# Nanobody mutations against an aconitase X swivel domain

The target is an aconitase X swivel domain-containing protein from Actinomycetes.

Target sequence: MLVGGTAAAEVRATSEMLSLWGGVDPATGTVIDHRHPLCGQSITGTILVLPKGKGSSTGSYVLLDALVAGTAPAGIILREVDEIISLGAVVHEEFHGATIPVVVLDDEWFQMALTARRAEVRRDGTVVLHA

Starting nanobody, numbered sequentially rather than by an antibody scheme: QVQLVESGGGLVQAGGSLRLSCTASGRIFGLKVMAWFRQAPGKEREFLATVVLDQKVEYYMDSVKGRFTISRDKGKNTVYLQMDSLKPEDTAVYYCTAQESLSSLEVYWGQGTQVTVSS

Co-folded model of the target and the binder:
């Protein structure tokens, strides 16, 4: 578990990387990258499942803006460590006391998360997936 | 090389609960996935839930939503299936499985334990 917390929500999943900066509108939580498989879909309040973020260090500030606006995901499941996403969640916890749990799953278990309809992240780092 | 023994089955009234256990022995250190299946009379074997041993991951099929919980005993090679709000249609032989990974060709099966839910 990279960032602690709890969340339970519907899964929004992709095997494609997503840029938080320029690829997501923080005011609405909508994926606006026209070439991304999730384009037009909201990540707000979901368990967002993606292999890794895509882009620059400014992506962490976009996540912070989304948290302030109430449009951030409820939790994030990654295939790989992502310092940008993790920093955004940690900075928000440090200054606002609210977190987005961020976990990394090995490839086989990440593939299971891609197919789930709902997921839960527990405080102890357990990921519960529902088909 | 791996032996699985299920226990905890039996007769229970509708609305009741049972806790099934599955204990693994033998060459178990490479196992990463354990799961529960069931087979009702005249029906095909049905996957229910799985737990990933080397990560804290649980996965459930829709058919058992909210009624069954898979878990493991820390420090023991035992996996459990807690079954609540049992219905007559849950009557089946319940099987435990183990494997090294989701893609493994070799799947170890227990002998099964009978669960009978009376109305």
């Amino acid at each position: 578990m990279l960032v602690g917390g709890t969340a339970a929500a519907e899964v929004r999943a992709t095997s494609e990387m997503l840029s938080l900066w320029g690829g997501v509108d923080p005011a609405t939580g909508t994926v606006i990258d026209h070439r991304h498989p999730l384009c037009g879909q909201s990540i707000t309040g979901t368990i967002l499942v993606l292999p890794k973020g895509k882009g620059s260090s400014t992506g962490s500030y976009v996540l912070l803006d989304a948290l302030v606006a109430g449009t951030a995901p409820a939790g994030i499941i990654l295939r790989e460590v992502d310092e940008i996403i993790s920093l955004g969640a940690v900075v928000h916890e440090e200054f606002h006391g609210a977190t987005i749990p961020v976990v990394v799953l090995d490839d086989e278990w990440f593939q299971m998360a891609l197919t789930a309809r709902r997921a839960e992240v527990r405080r102890d780092g357990t990921v519960v997936l529902h088909a | 090389q791996v032996q699985l023994v299920e226990s905890g089955g039996g007769l229970v009234q509708a609305g009741g609960s049972l806790r099934l256990s599955c204990t693994a022995s033998g060459r178990i250190f490479g196992l990463k996935v354990m799961a529960w299946f069931r087979q009702a009379p005249g029906k095909e074997r049905e996957f229910l839930a799985t737990v990933v041993l080397d990560q804290k991951v649980e996965y459930y099929m829709d058919s058992v939503k909210g009624r069954f919980t898979i878990s493991r005993d820390k420090g023991k090679n035992t996996v459990y299936l807690q079954m609540d709000s049992l219905k007559p249609e849950d009557t089946a032989v319940y099987y435990c499985t183990a494997q090294e990974s989701l893609s493994s060709l070799e799947v170890y099966w227990g002998q099964g334990t009978q669960v009978t839910v009376s109305s």

Every structure and ranking here is a computed prediction, not an experimental measurement.

## Ser103 to Asp

Q: The binder's Ser103, in CDR3, hydrogen-bonds to the target's Glu108. How does Asp compare?

A: It ranks better and becomes the reference, the design that subsequent mutants build on and are compared with. The hydrogen bond gives way to neighboring negative charges, which hardly explains a gain. New packing and a hydrogen bond between binder Asp54 and target Trp109 may compensate.

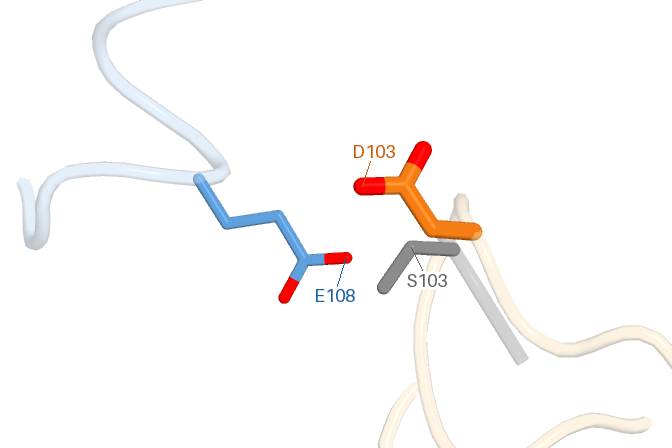
Ser103 to Asp near Glu108, with the old side chain gray, the new one orange and target residues blue. These views use one predicted model apiece and draw its polar contacts as dashes; the text goes by what most predictions agree on, which may be fewer bonds.

## Gln55 to Phe

Q: In CDR2, binder Gln55 hydrogen-bonds to the backbone of target Val104 and Asp106, and lies against Leu105, Asp106 and Trp109. What happens with Phe?

A: The mutant ranks far worse, with no reliable placement on the target. A phenyl ring cannot supply the amide's hydrogen bonds, which probably matters.

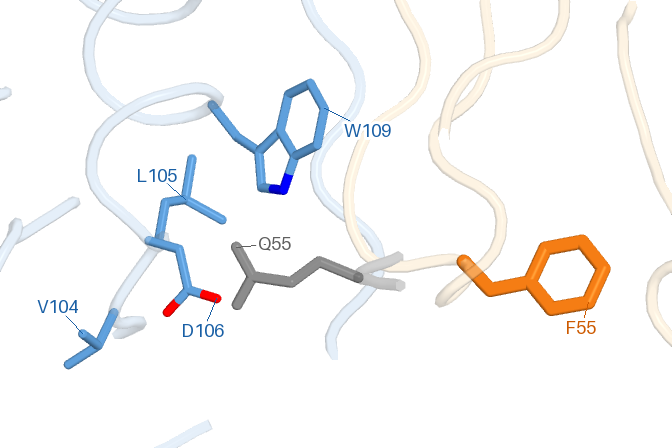
Gln55 to Phe, overlaid on the reference pose, with target Val104, Leu105, Asp106 and Trp109.

## Lys56 to Ala

Q: Binder Lys56, in CDR2, hydrogen-bonds to target Asp124's backbone, touches Gly125 and Thr126, and pairs backbones with Val127. What does Ala do?

A: The ranking holds about level, and Lys stays. Ala keeps only the Thr126 contact and the Val127 pairing, suggesting that the long side chain is dispensable.

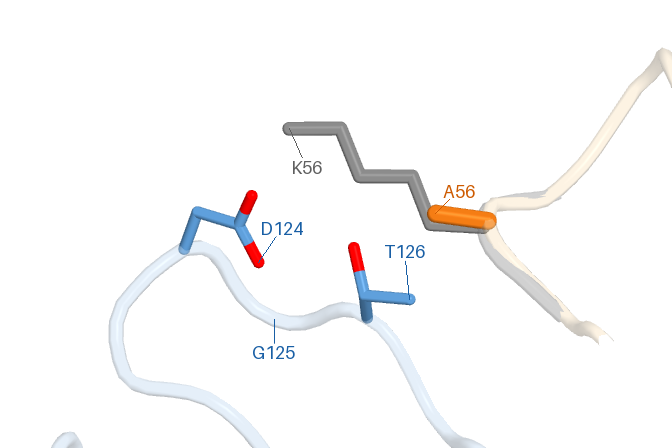
Lys56 to Ala beside target Asp124, Gly125 and Thr126.

## Thr50 to Val and Gln55 to Lys

Q: In the binder's CDR2, Thr50 grazes target Met112, while Gln55 bonds to the Val104 and Asp106 backbone. How do Val and Lys fare together?

A: Far worse, and the binder's position becomes uncertain. Losing the amide is a plausible cause, but the two effects cannot be separated.

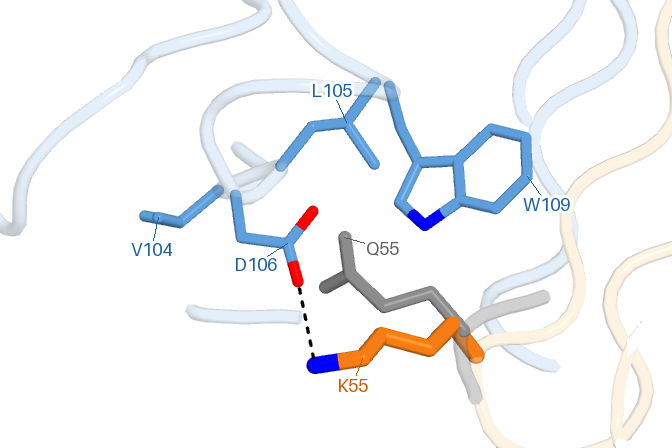
Gln55 to Lys with target Val104, Leu105, Asp106 and Trp109.

## Leu102 to Phe

Q: Binder Leu102, in CDR3, rests on the target's helical Glu108, Trp109 and Met112, with a backbone hydrogen bond to Glu108. What about Phe?

A: It ranks worse. Phe touches all three but loses the hydrogen bond, and binder Lys32, Asp54 and Val57 each lose a contact. The ring may be too bulky to sit as Leu does.

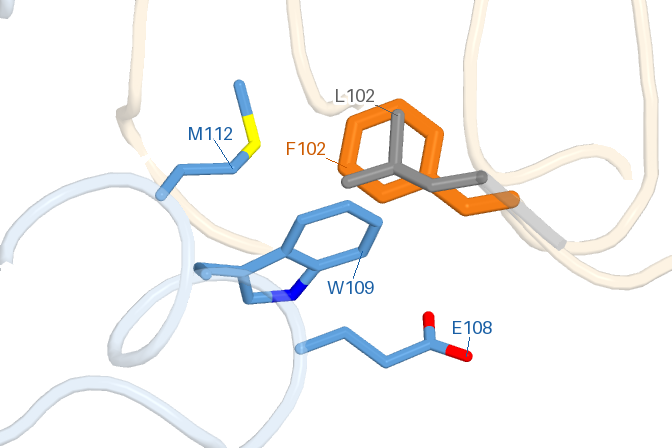
Leu102 to Phe against target Glu108, Trp109 and Met112.

## Leu102 to Gln

Q: How does polar Gln do in place of binder Leu102 on that same helix?

A: This mutant also ranks worse. The backbone hydrogen bond survives, but Gln packs only against target Trp109, and binder Asp54 stops doing so. The site seems to prefer a medium-sized hydrophobic residue.

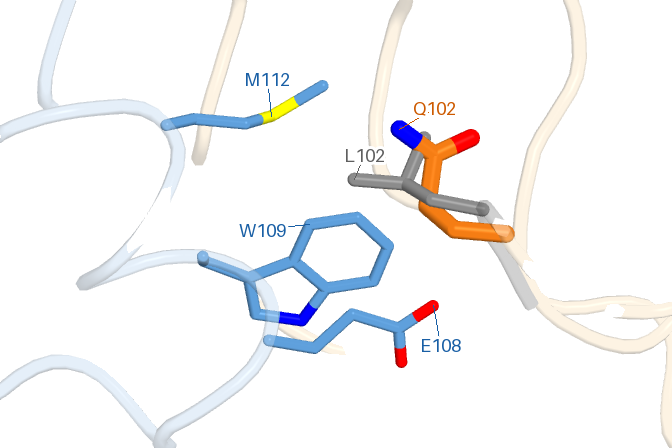
Leu102 to Gln with target Glu108, Trp109 and Met112.

## Tyr59 to Thr and Ser101 to Gly

Q: Binder Tyr59, in CDR2, covers target Met112, Leu129 and Ala131, while CDR3's Ser101 now just brushes Glu108. What follows from Thr and Gly?

A: The pair ranks far worse, without a dependable docking arrangement. Thr may leave the hydrophobic patch uncovered and Gly may loosen the loop; either could contribute.

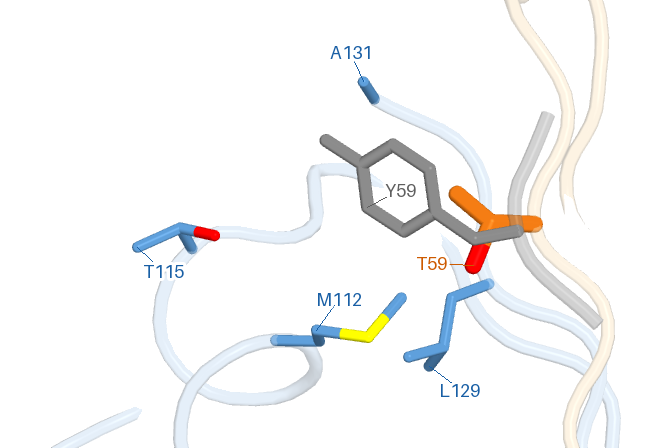
Tyr59 to Thr with target Met112, Thr115, Leu129 and Ala131.

## Val52 to Ser

Q: Binder Val52, in CDR2, leans on target Trp109. Where does Ser rank?

A: Better, so it joins the reference. Ser still touches Trp109, as binder Thr50 and Val57 now do, and Gln55 gains a hydrogen bond to target Asp106. Binder Asp54 moves away from Asp106's like charge, though its hydrogen bond to Trp109 and Lys32's packing there disappear. A small polar residue may let the loop settle more comfortably.

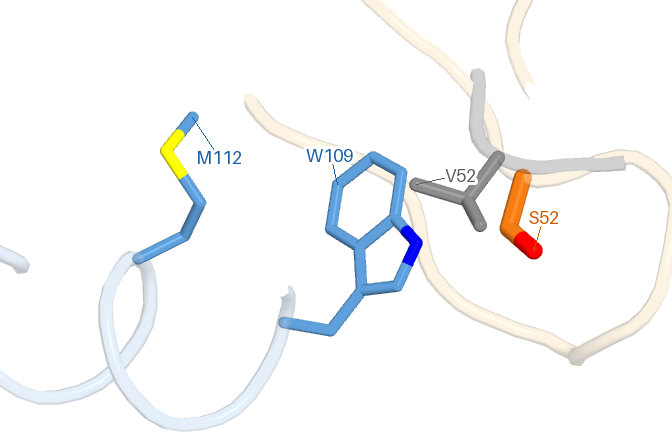
Val52 to Ser near target Trp109 and Met112.

## Ser52 to Phe

Q: With binder Ser52 lying against target Trp109, what does Phe do there?

A: The ranking is far worse. Phe touches Trp109, but binder Val33 no longer does, and hydrogen bonds from binder Gln55 to target Asp106 and binder Tyr59 to target Thr115 vanish. The ring probably crowds the interface.

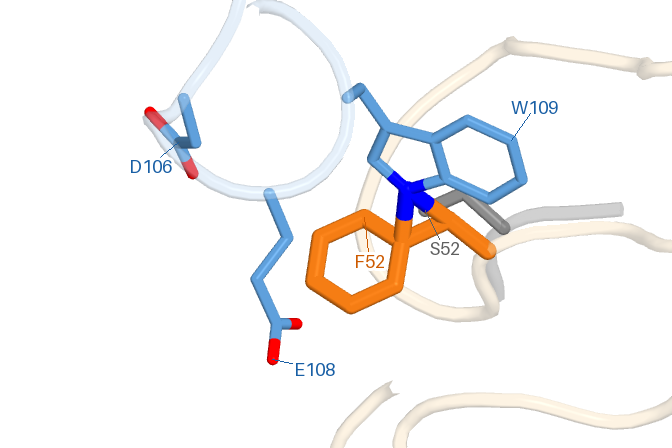
Ser52 to Phe with target Asp106, Glu108 and Trp109.

## Ser52 to Asn

Q: And if Asn replaces binder Ser52 beside target Trp109?

A: It ranks about the same, so Ser remains. Asn keeps the contact, and only binder Lys56's touch on target Gly125 goes. Modest polar side chains appear to fit.

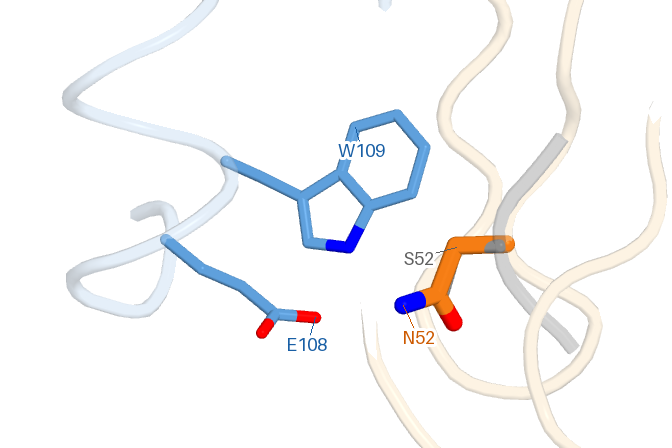
Ser52 to Asn near target Glu108 and Trp109.

## Val51 to Ser

Q: Binder Val51, in CDR2, hardly reaches target Trp109. How does Ser compare?

A: Little changes in the ranking, and Val stays. Ser is equally peripheral, although binder Val57 loses contact with target Leu129. This side chain seems to contribute little to the interface.

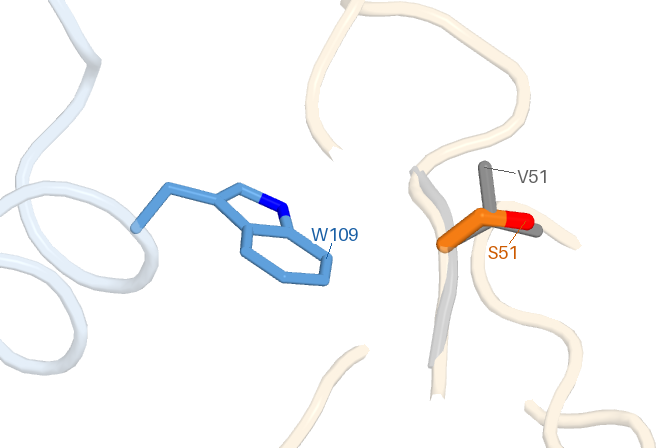
Val51 to Ser near target Trp109.

## Ser52 to Tyr and Lys56 to Thr

Q: Binder Ser52 meets target Trp109, and Lys56 runs along Asp124 to Val127. What do Tyr and Thr do together?

A: They rank far worse. Tyr touches Trp109, while Thr keeps only Thr126 and Val127. Binder Gln55 shifts from target Asp106 toward Val104 and Leu105. Given the single mutants, bulk at position 52 is the likelier cause.

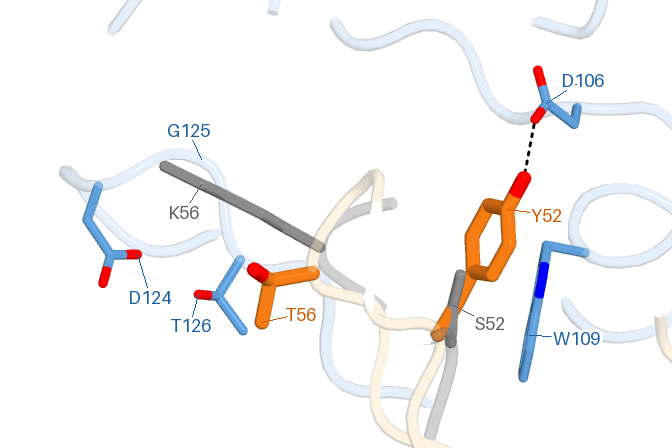
Ser52 to Tyr and Lys56 to Thr with target Asp106, Trp109, Asp124, Gly125 and Thr126.

## Thr50 to Phe and Lys56 to Pro

Q: Binder Thr50 touches target Trp109, and Lys56 still follows Asp124 to Val127. How do Phe and Pro fare?

A: The mutant ranks better, and both mutations enter the reference. Phe reaches Trp109 and Met112, while Pro keeps the Thr126 contact and Val127 pairing. Binder Ser52 and Asp54 gain hydrogen bonds to Trp109, though Gln55 and Tyr59 each lose one and Asp54 again nears target Asp106. Broader hydrophobic packing or a stiffer loop could help, but neither mutation is tested alone.

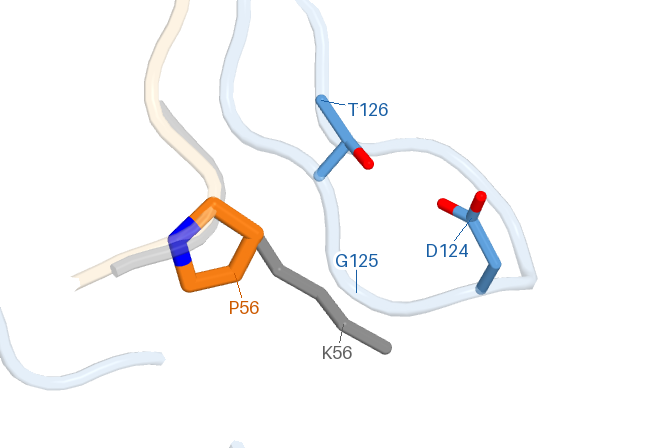
Lys56 to Pro beside target Asp124, Gly125 and Thr126.

## Tyr59 to Lys

Q: What happens when Lys replaces binder Tyr59 over target Met112, Leu129 and Ala131?

A: It ranks far worse, and no convincing complex emerges. This lone mutation suggests that the nonpolar patch needs broad cover, which a thin, charged side chain provides poorly.

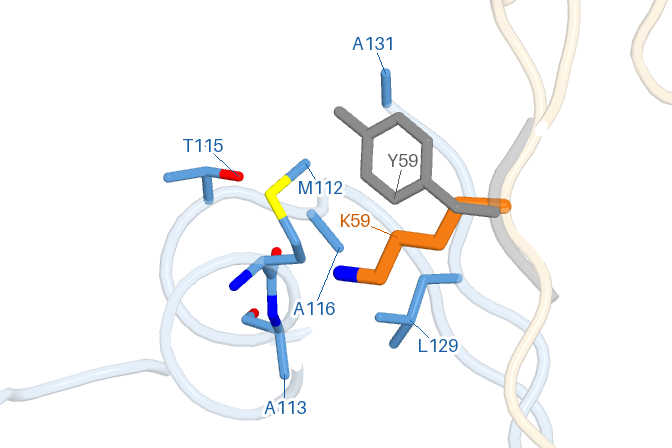
Tyr59 to Lys, overlaid on the reference pose, with target Met112, Ala113, Thr115, Ala116, Leu129 and Ala131.

## Gln55 to Lys and Leu102 to Tyr

Q: Binder Gln55 bonds to the backbone of target Val104 and Asp106, and Leu102 rests on Glu108, Trp109 and Met112. Where do Lys and Tyr leave the design?

A: Far worse, with its placement unresolved. Both positions are sensitive in single mutants, so the lost amide and the added bulk may each hurt.

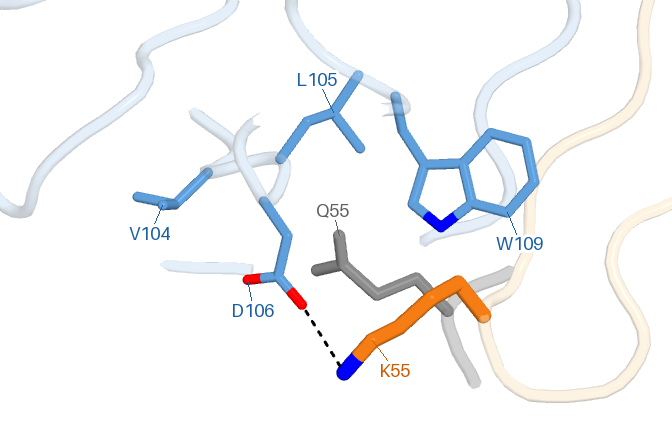
Gln55 to Lys near target Val104, Leu105, Asp106 and Trp109.

## Phe50 to Tyr

Q: Binder Phe50 spans target Trp109 and Met112. What does Tyr's hydroxyl change?

A: The ranking is essentially unchanged, and Phe stays. Tyr keeps both contacts, though binder Asp54 leaves Trp109 and Gln55 loses its bond to target Val104. Either ring seems acceptable.

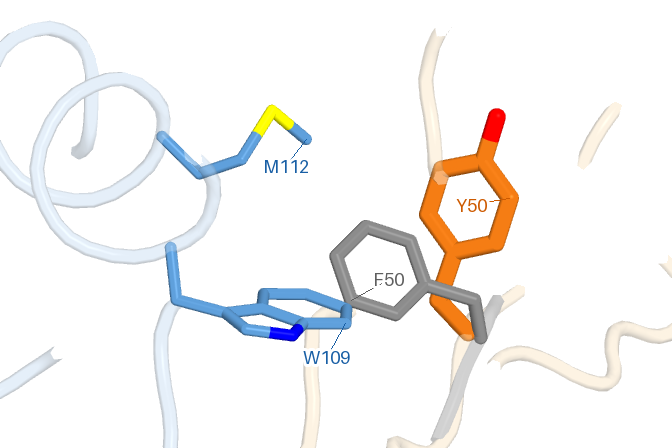
Phe50 to Tyr against target Trp109 and Met112.

## Gln55 to Gly

Q: Binder Gln55 engages target Val104, Leu105, Asp106 and Trp109. What is the effect of Gly?

A: The mutant ranks far worse. Gly only skims Trp109, and binder Ser52's hydrogen bond and Asp54's packing there are lost. New contacts from binder Pro56 and Val57 apparently cannot replace the glutamine's anchoring.

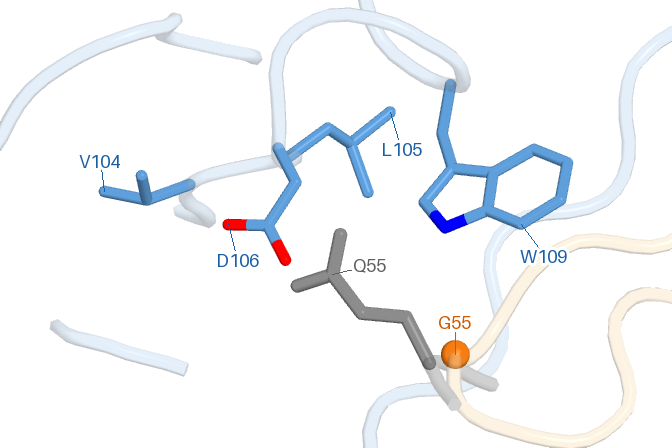
Gln55 to Gly with target Val104, Leu105, Asp106 and Trp109.

## What this target wants

The best design carries Thr50 to Phe, Val52 to Ser, Lys56 to Pro and Ser103 to Asp. It ranks far better than the start, with a confidently predicted interface.

Final sequence: QVQLVESGGGLVQAGGSLRLSCTASGRIFGLKVMAWFRQAPGKEREFLAFVSLDQPVEYYMDSVKGRFTISRDKGKNTVYLQMDSLKPEDTAVYYCTAQESLDSLEVYWGQGTQVTVSS

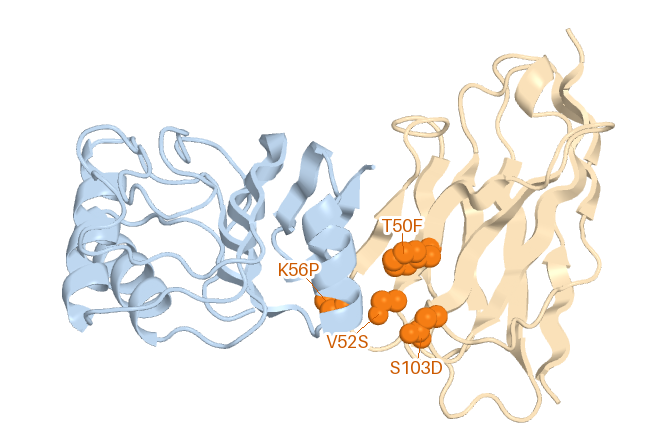
The final complex, with the target pale blue, the binder pale orange and mutated side chains as orange spheres.

The predictions favor a binder that surrounds target Trp109 and Met112 while pairing with the strand at Val127 and Leu129. Binder Pro56, Glu58 and Tyr60 provide that backbone pairing, and Glu58 adds a salt bridge to target Arg122, although positions 58 and 60 are untested.

On the binder, the favored side chains are Gln55 for hydrogen bonds to the target backbone, Tyr59 for hydrophobic cover, Leu102 against the helix, and small, polar Ser or Asn at 52. Phe or Tyr fits at 50, positions 51 and 56 show some tolerance, and Asp is favored over Ser at 103 despite the nearby negative charge. The predictions argue against rings at 52, Phe or Gln at 102, and giving up Gln55 or Tyr59.